# Nanobody mutations against a Panacea domain-containing protein

The target was a Panacea domain-containing protein from *Rheinheimera*.

Target sequence: MYSETRAAQMAAFMLQLHGGRMPYLKLIKLMYLAERKAMALWGESITGDSFVAMTRGPVLSQTYDLIKTGSRYPVEKGWEYYVKDEANHEVSLARAVDDDDFADLSLAETDILENIFSEFGAKDQWQLVDYTHDGNCPEWRDPDGSSLPIRPQDIFIALTNDVNKAAKLTDRYRENLQLKEQKRKIL

Starting nanobody, numbered sequentially: DVQLVESGGGSVQAGGSLRLSCAASGRTSSIGLVAWFRQAPGKEREFVVAILLSNGFASYADSVKGRFTISVDNAKDTVYLQMNSLKPEDTAVYYCAASNDETIIPELIDYWGLGTQVTVSS

Computed backbone of the complex, before any changes:
């Protein structure tokens, strides 16, 4: 299940690391790569988002919609609480943040965000697009002017080059989404 | 194939320190990730820490972050776990694990060591 609050906190964390403002295309690429790393390490989603191949590379689908159109059903301390639109296709922090603002993210998850930013944060948005096009994200295919879904299995195949391991990772990924949904309903 | 040999376990008082070693031998060039897991009596094996060999990124279980530090000596094909501020609940057999892929999912771990006992008394 997609969590707008977790996506907002991930975005705020990346923005904080970059000085509070960046091109939205850069932000969505950093978030995609962070999600991809969590899938590699744990077989788990950070946000529960779905994945889509667009002309300018892969994106987190619902998070991309939040960037482009805002939240249709705002939640408490959701996307627009942390992220605001700026001129020139940029986004920025809507408020100052501290450690308390990231309470929905585990320390292991924020470690992933720091690692992704350390590796990719100095790249501009077009270098990130090129990275995702140049064989580093084989799950991406050019959608020829539209969009194409990227299934979690496609990502696991890209990460492992092993159909059997990818199938096991896909099963665990789906199981973990189910368990998190059940735990949330019980609590 | 790959063999992993842990050492450095032992008994210490609470608040003490131990340093575990995991020496890898064999066809080690394919290893992408090294991890430590632990298992206390009557409990399931749990993740402690992992390190990616390509860039040194480390991810710690919340229960050990700030107290444990993982490091790599590439010249010796050895991974270390420095354990500080030890607590009785850290008592367990500690296992070194290695994955050719960058995953910590136990069922997908390619190589396991035999384990080393760590005992922390109050």
């Amino acid at each position: 299940m997609y969590s707008e609050t977790r996506a907002a906190q991930m975005a705020a964390f990346m923005l904080q690391l970059h000085g509070g403002r960046m091109p939205y295309l850069k932000l969505i690429k950093l978030m995609y790569l962070a999600e991809r790393k969590a899938m590699a390490l744990w077989g788990e989603s950070i946000t529960g988002d779905s994945f889509v191949a667009m002309t300018r590379g892969p994106v987190l689908s619902q998070t991309y919609d939040l960037i482009k159109t805002g939240s249709r059903y705002p939640v408490e301390k959701g996307w627009e609480y942390y992220v605001k639109d700026e001129a020139n296709h940029e986004v920025s922090l809507a408020r100052a943040v501290d450690d308390d603002d990231f309470a929905d993210l585990s320390l292991a998850e924020t470690d992933i965000l720091e690692n992704i930013f350390s590796e990719f944060g100095a790249k501009d948005q077009w270098q990130l697009v090129d990275y995702t096009h140049d064989g580093n994200c084989p799950e991406w295919r050019d959608p020829d002017g539209s969009s194409l879904p990227i299934r979690p299995q496609d990502i696991f195949i890209a990460l492992t080059n092993d159909v059997n391991k990818a199938a096991k990772l896909t099963d665990r990924y789906r199981e973990n989404l189910q368990l998190k949904e059940q735990k949330r309903k019980i609590l | 194939d790959v063999q992993l040999v842990e050492s450095g376990g032992g008994s210490v008082q609470a608040g003490g320190s131990l340093r575990l070693s995991c020496a890898a031998s064999g066809r080690t060039s394919s290893i992408g990730l090294v991890a430590w897991f632990r298992q206390a009596p009557g409990k399931e094996r749990e993740f402690v820490v992992a390190i990616l060999l390509s860039n040194g990124f480390a991810s710690y279980a919340d229960s050990v972050k700030g107290r444990f530090t993982i490091s790599v000596d590439n010249a010796k094909d050895t991974v270390y776990l420095q354990m500080n501020s030890l607590k009785p609940e850290d008592t367990a057999v500690y296992y070194c694990a290695a994955s050719n892929d960058e995953t910590i999912i136990p069922e997908l771990i390619d190589y396991w060591g035999l384990g080393t006992q760590v005992t922390v008394s109050s």

All structures and effects on binding described here were computed, not measured.

## Step 1: I105N

I105N was predicted to leave the stability of the complex about unchanged, and was not kept. Ile105 in CDR3 had rested against target Trp42, Leu169 and Arg172, whereas asparagine only grazed Leu41, Leu169 and Arg172. Binder Glu107 lost its salt bridge to Arg172, but new contacts from binder Leu52 and Ile104 to Leu41 may have compensated.

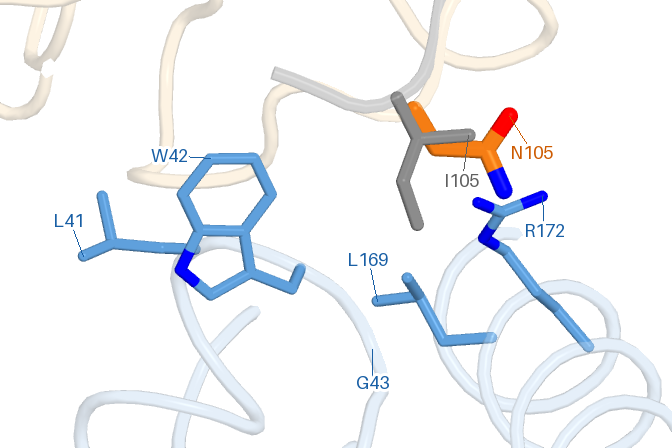
I105N near target Leu41, Trp42, Leu169 and Arg172, with the old side chain gray, the new one orange and target residues blue. Dashes in these pictures mark polar contacts in a single prediction; a bond that most other predictions lack is treated as absent in the text.

## Step 2: F57W

F57W was predicted to stabilize the complex greatly and became the running best. Tryptophan kept this CDR2 position's contacts with target Asp111, Ile112 and Asn115 and also reached Leu41. The larger ring probably covered more hydrophobic surface. Elsewhere, binder Asp101 met target Thr160 and binder Leu108 gained a backbone hydrogen bond to Lys165, while some contacts disappeared, including the Glu107 salt bridge.

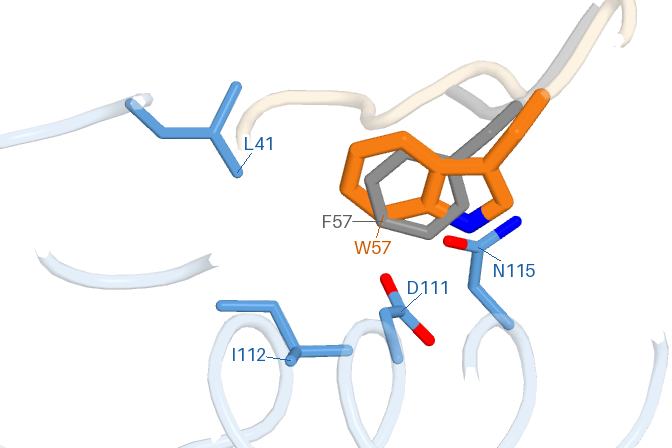
F57W with target Leu41, Asp111, Ile112 and Asn115.

## Step 3: L108I

L108I made little difference to predicted stability and was set aside. Like leucine, isoleucine at this CDR3 position lay against target Lys168 and Leu169. It traded the backbone hydrogen bond to Lys165 for packing against that residue, apparently an even exchange between similarly sized hydrophobic residues.

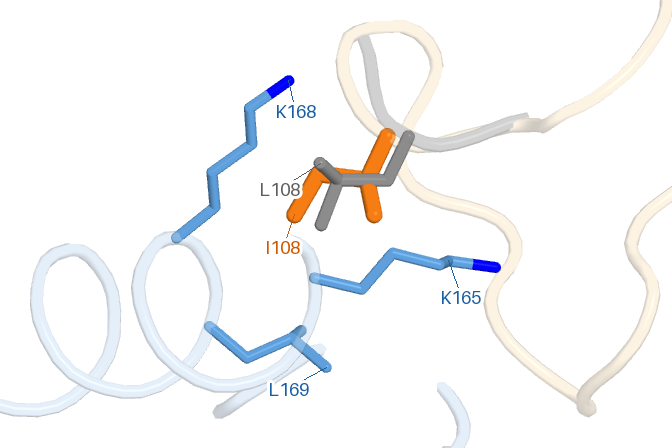
L108I with target Lys165, Lys168 and Leu169.

## Step 4: N55Y

N55Y was predicted to destabilize the complex and was dropped. Asn55 in CDR2 had hydrogen-bonded to target Glu119, which tyrosine merely brushed. The short amide seemed better placed to donate to the carboxylate than a long aromatic side chain.

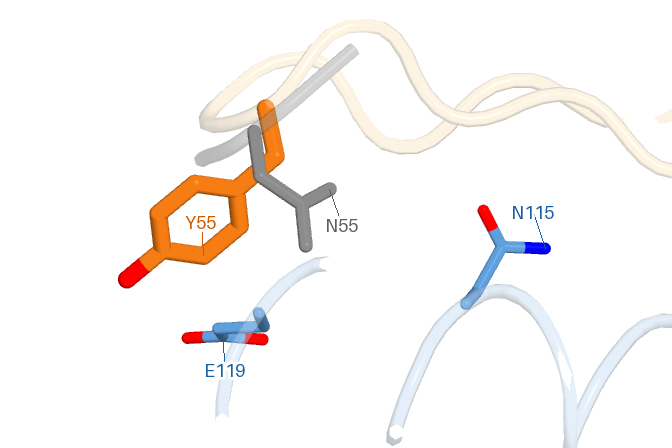
N55Y with target Asn115 and Glu119.

## Step 5: L52D

With L52D came a large predicted destabilization, so leucine stayed. Leu52 in CDR2 had leaned against target Lys37, and aspartate formed a salt bridge with it instead. However, binder Trp57 shifted from target Leu41 and Asp111 toward Lys37 and Ile116. That disturbance, plus the cost of stripping water from a carboxylate, may have outweighed the new charge pair.

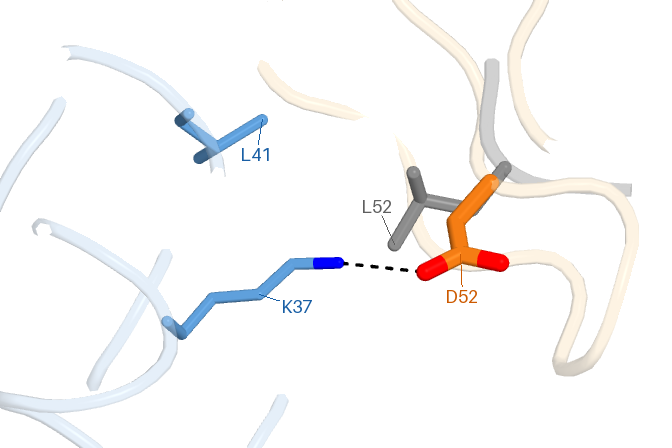
L52D with target Lys37 and Leu41.

## Step 6: L108F

L108F was predicted to stabilize the complex and joined F57W in the running best. Phenylalanine preserved leucine's backbone hydrogen bond to target Lys165 and its contacts with Lys168 and Leu169, while also packing against Lys165. Binder Asp101 gave up its own packing there but kept its salt bridge. The broad nonpolar ring probably suited the hydrocarbon stretches of the lysines.

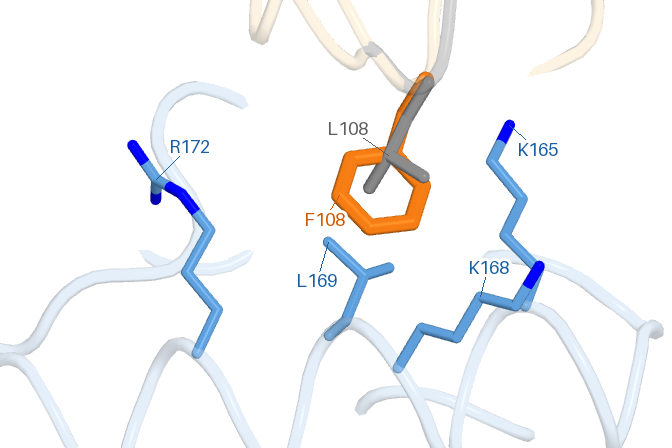
L108F with target Lys165, Lys168, Leu169 and Arg172.

## Step 7: D101E

D101E was predicted to destabilize the complex sharply and was discarded. Glutamate retained this CDR3 position's salt bridge to target Lys165 but lost aspartate's contact with Thr160. Binder Phe108 lost its backbone hydrogen bond, while binder Thr103 gained bonds to the backbone of target Ala40 and Leu41. The extra methylene may have pushed the loop into a poorer fit.

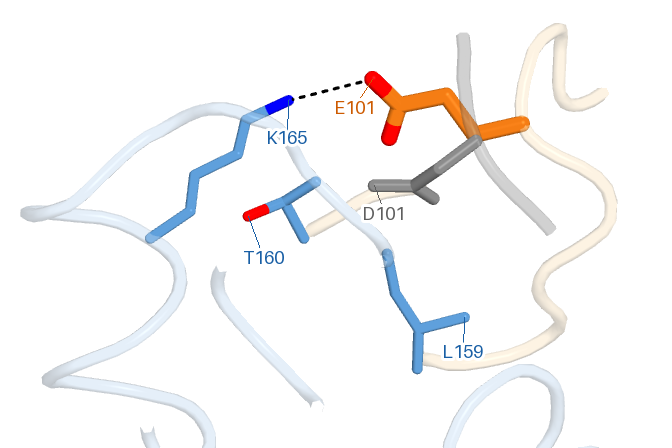
D101E with target Leu159, Thr160 and Lys165.

## Step 8: D101Q

D101Q was rejected, with a large predicted destabilization. Glutamine hardly reached target Thr160 or Lys165, and Lys165 lost its salt bridges to both position 101 and binder Asp110, along with the hydrogen bond from Phe108. The return of the Glu107 salt bridge did not compensate. Together with D101E, this suggested that aspartate's short length mattered, and probably its charge too.

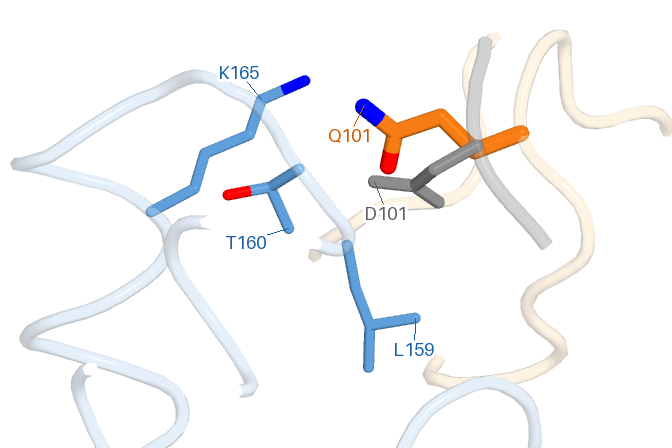
D101Q with target Leu159, Thr160 and Lys165.

## Step 9: L33K

L33K was predicted to destabilize the complex severely and was not adopted. Leu33 in CDR1 had made only glancing contact with target Leu41. The mutant could not be placed reliably on the target, so contacts could not explain the result. A charge may have been unwelcome beside this hydrophobic patch.

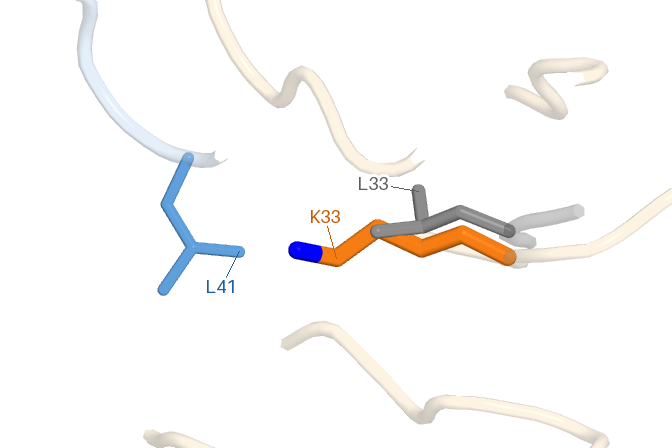
L33K with target Leu41.

## Step 10: W57Y

Strong destabilization was predicted for W57Y, and tryptophan remained. In the running best, Trp57 lay against target Leu41, Ile112 and Asn115 and hydrogen-bonded to Asn115. Tyrosine kept only the packing against Asn115. An aromatic ring alone was apparently insufficient without tryptophan's reach across the hydrophobic residues.

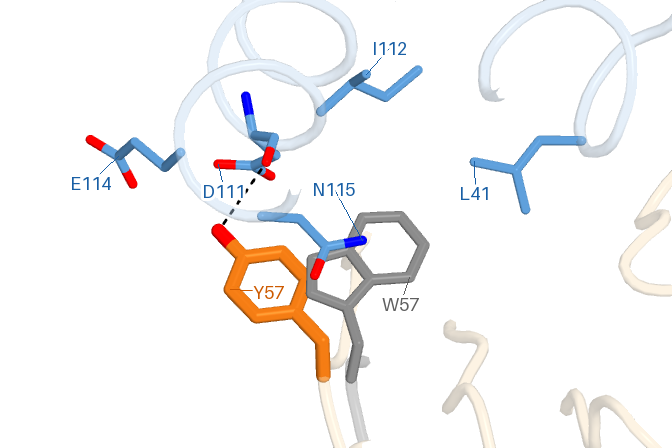
W57Y with target Leu41, Asp111, Ile112, Glu114 and Asn115.

## Step 11: E102V

E102V was predicted to destabilize the complex substantially and was dropped. Glu102 in CDR3 had formed a salt bridge with target Lys37, whereas valine just skimmed Ala40 and Leu41. Binder Thr103 and Phe108 changed their hydrogen bonds as they had with D101E. Leaving Lys37 without this polar partner was a likely cost.

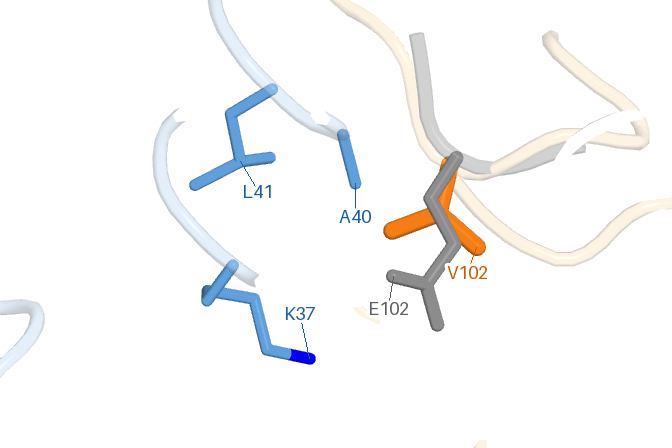
E102V with target Lys37, Ala40 and Leu41.

## Step 12: W57Q

The complex was predicted to be destabilized by W57Q, which was not kept. Glutamine lay against target Asn115 and hydrogen-bonded to its backbone, but lost tryptophan's contacts with Leu41 and Ile112. The loss was milder than with tyrosine, perhaps because a hydrogen bond partly offset the missing hydrophobic contact.

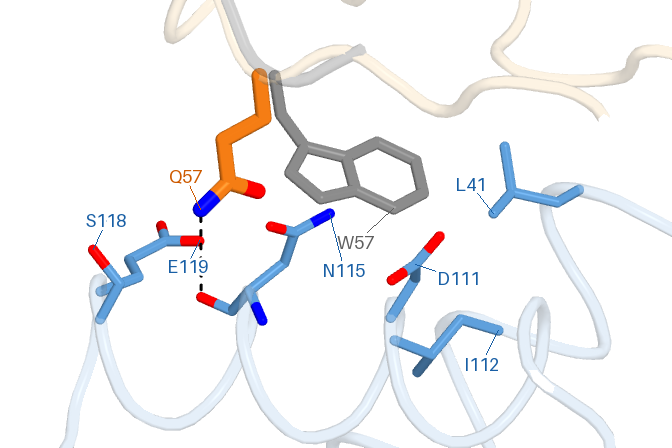
W57Q with target Leu41, Asp111, Ile112, Asn115, Ser118 and Glu119.

## Step 13: D110Y

D110Y brought a large predicted destabilization and was discarded. Asp110 in CDR3 had shared target Lys165 with binder Asp101 through a salt bridge, which neutral, bulky tyrosine could not form. The mutant's binding arrangement was too uncertain to separate the effects of charge and size.

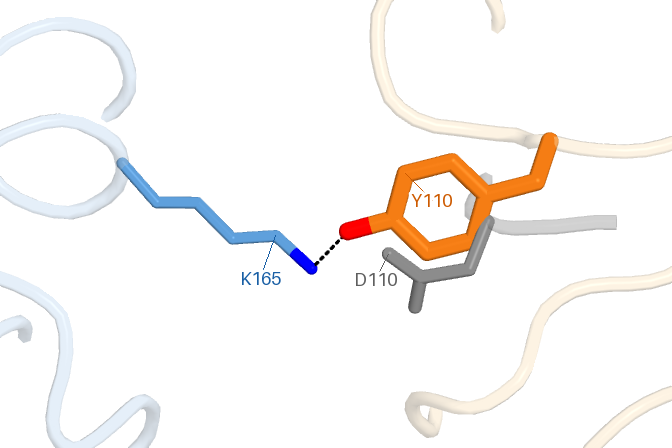
D110Y with target Lys165.

## Step 14: T103E

T103E was predicted to destabilize the complex heavily, so threonine stayed. Thr103 in CDR3 had only lightly touched target Ala40, Leu41 and Lys165. No dependable model of the mutant complex emerged, leaving the cause open. A longer, charged side chain may have been hard to accommodate directly after the binder's acidic Asp101 and Glu102.

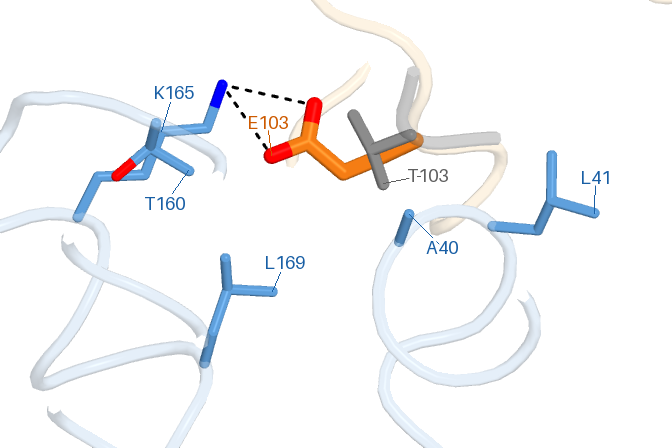
T103E with target Ala40, Leu41, Thr160, Lys165 and Leu169.

## Step 15: I104Q

I104Q was predicted to stabilize the complex and entered the running best alongside F57W+L108F. Glutamine kept this CDR3 position's packing against target Leu41 and the hydrogen bond between their backbones. Where isoleucine had rested against target Trp42, glutamine hydrogen-bonded to it. Its methylenes probably preserved nonpolar contact while its amide supplied a polar partner.

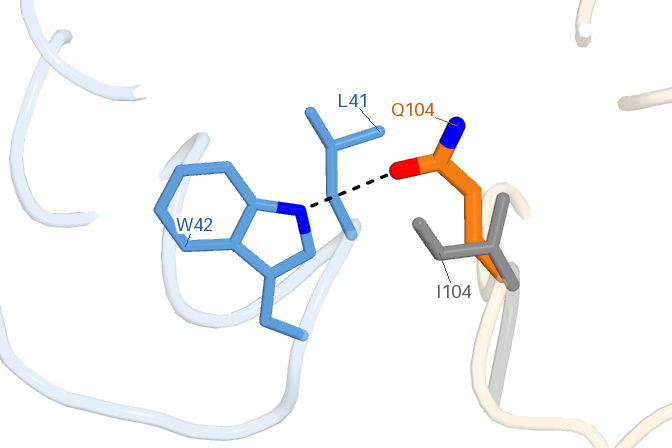
I104Q with target Leu41 and Trp42.

## Step 16: E102Q

Predicted stability was essentially unchanged by E102Q, and the running best kept glutamate. A hydrogen bond replaced the salt bridge to target Lys37, and binder Gln104 gained packing against Trp42. Set beside E102V, this suggested that the position needed a polar group able to reach Lys37, but not necessarily a charge.

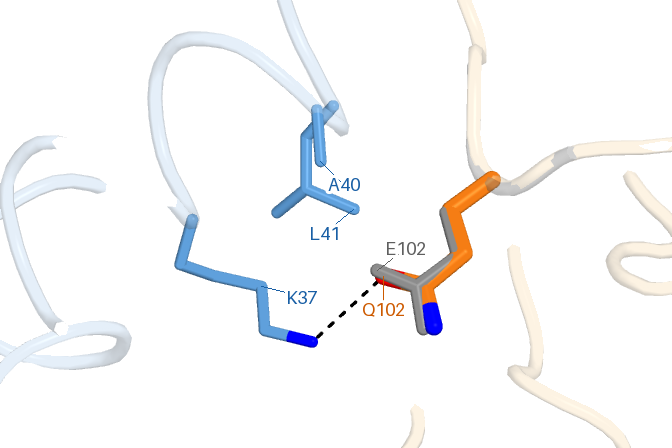
E102Q with target Lys37, Ala40 and Leu41.

## Step 17: F108H

F108H was predicted to destabilize the complex greatly and was rejected. Histidine kept the backbone hydrogen bond to target Lys165 and the contacts with Lys168 and Leu169, but lost phenylalanine's packing against Lys165. Leucine had lacked that packing too, so the size of the loss more likely reflected placing a polar ring on a surface suited to hydrophobic side chains.

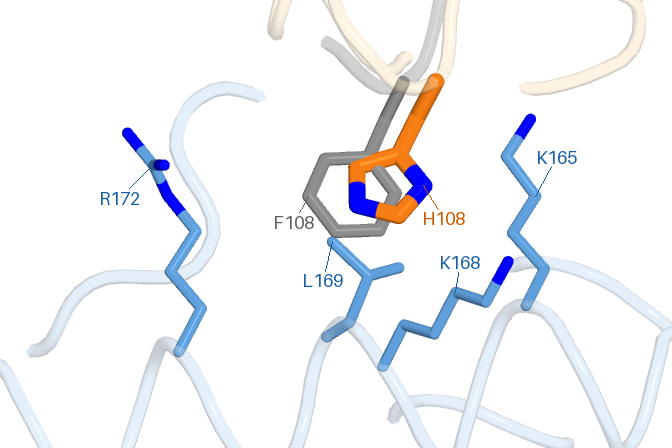
F108H with target Lys165, Lys168, Leu169 and Arg172.

## What this target wants from a binder

The best design carried F57W+I104Q+L108F. Its interface was modelled with confidence, and its complex was predicted to be far more stable than the starting one.

Final sequence: DVQLVESGGGSVQAGGSLRLSCAASGRTSSIGLVAWFRQAPGKEREFVVAILLSNGWASYADSVKGRFTISVDNAKDTVYLQMNSLKPEDTAVYYCAASNDETQIPEFIDYWGLGTQVTVSS

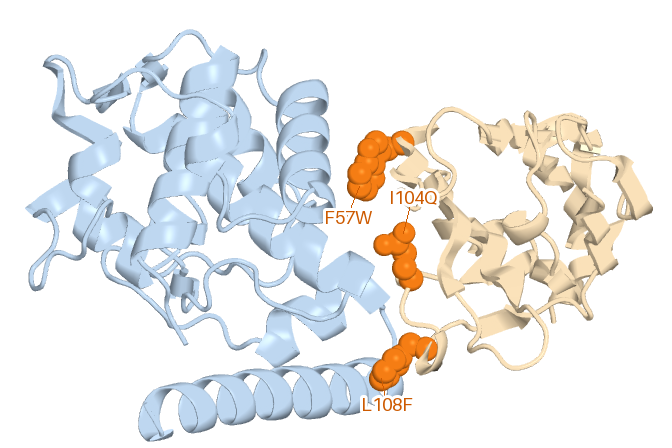
The final complex, with the target pale blue, the binder pale orange and side chains that differ from the start as orange spheres.

The predictions favored large hydrophobic rings at binder positions 57 and 108: tryptophan across target Leu41, Ile112 and Asn115, and phenylalanine against Lys165, Lys168 and Leu169. Between these patches, they favored glutamine at 104, with its backbone paired to target Leu41 and its side chain bonded to Trp42.

Among the binder's other polar contacts, they favored aspartates at 101 and 110 for target Lys165, glutamate or glutamine at 102 for Lys37, and asparagine at 55 for Glu119. Position 105 tolerated either isoleucine or asparagine.

The predictions argued against lengthening Asp101, putting tyrosine at 55 or 110, using valine at 102, or replacing the rings at 57 and 108 with smaller, more polar groups. The charges introduced at 33, 52 and 103 were all disfavored, even where a new salt bridge formed.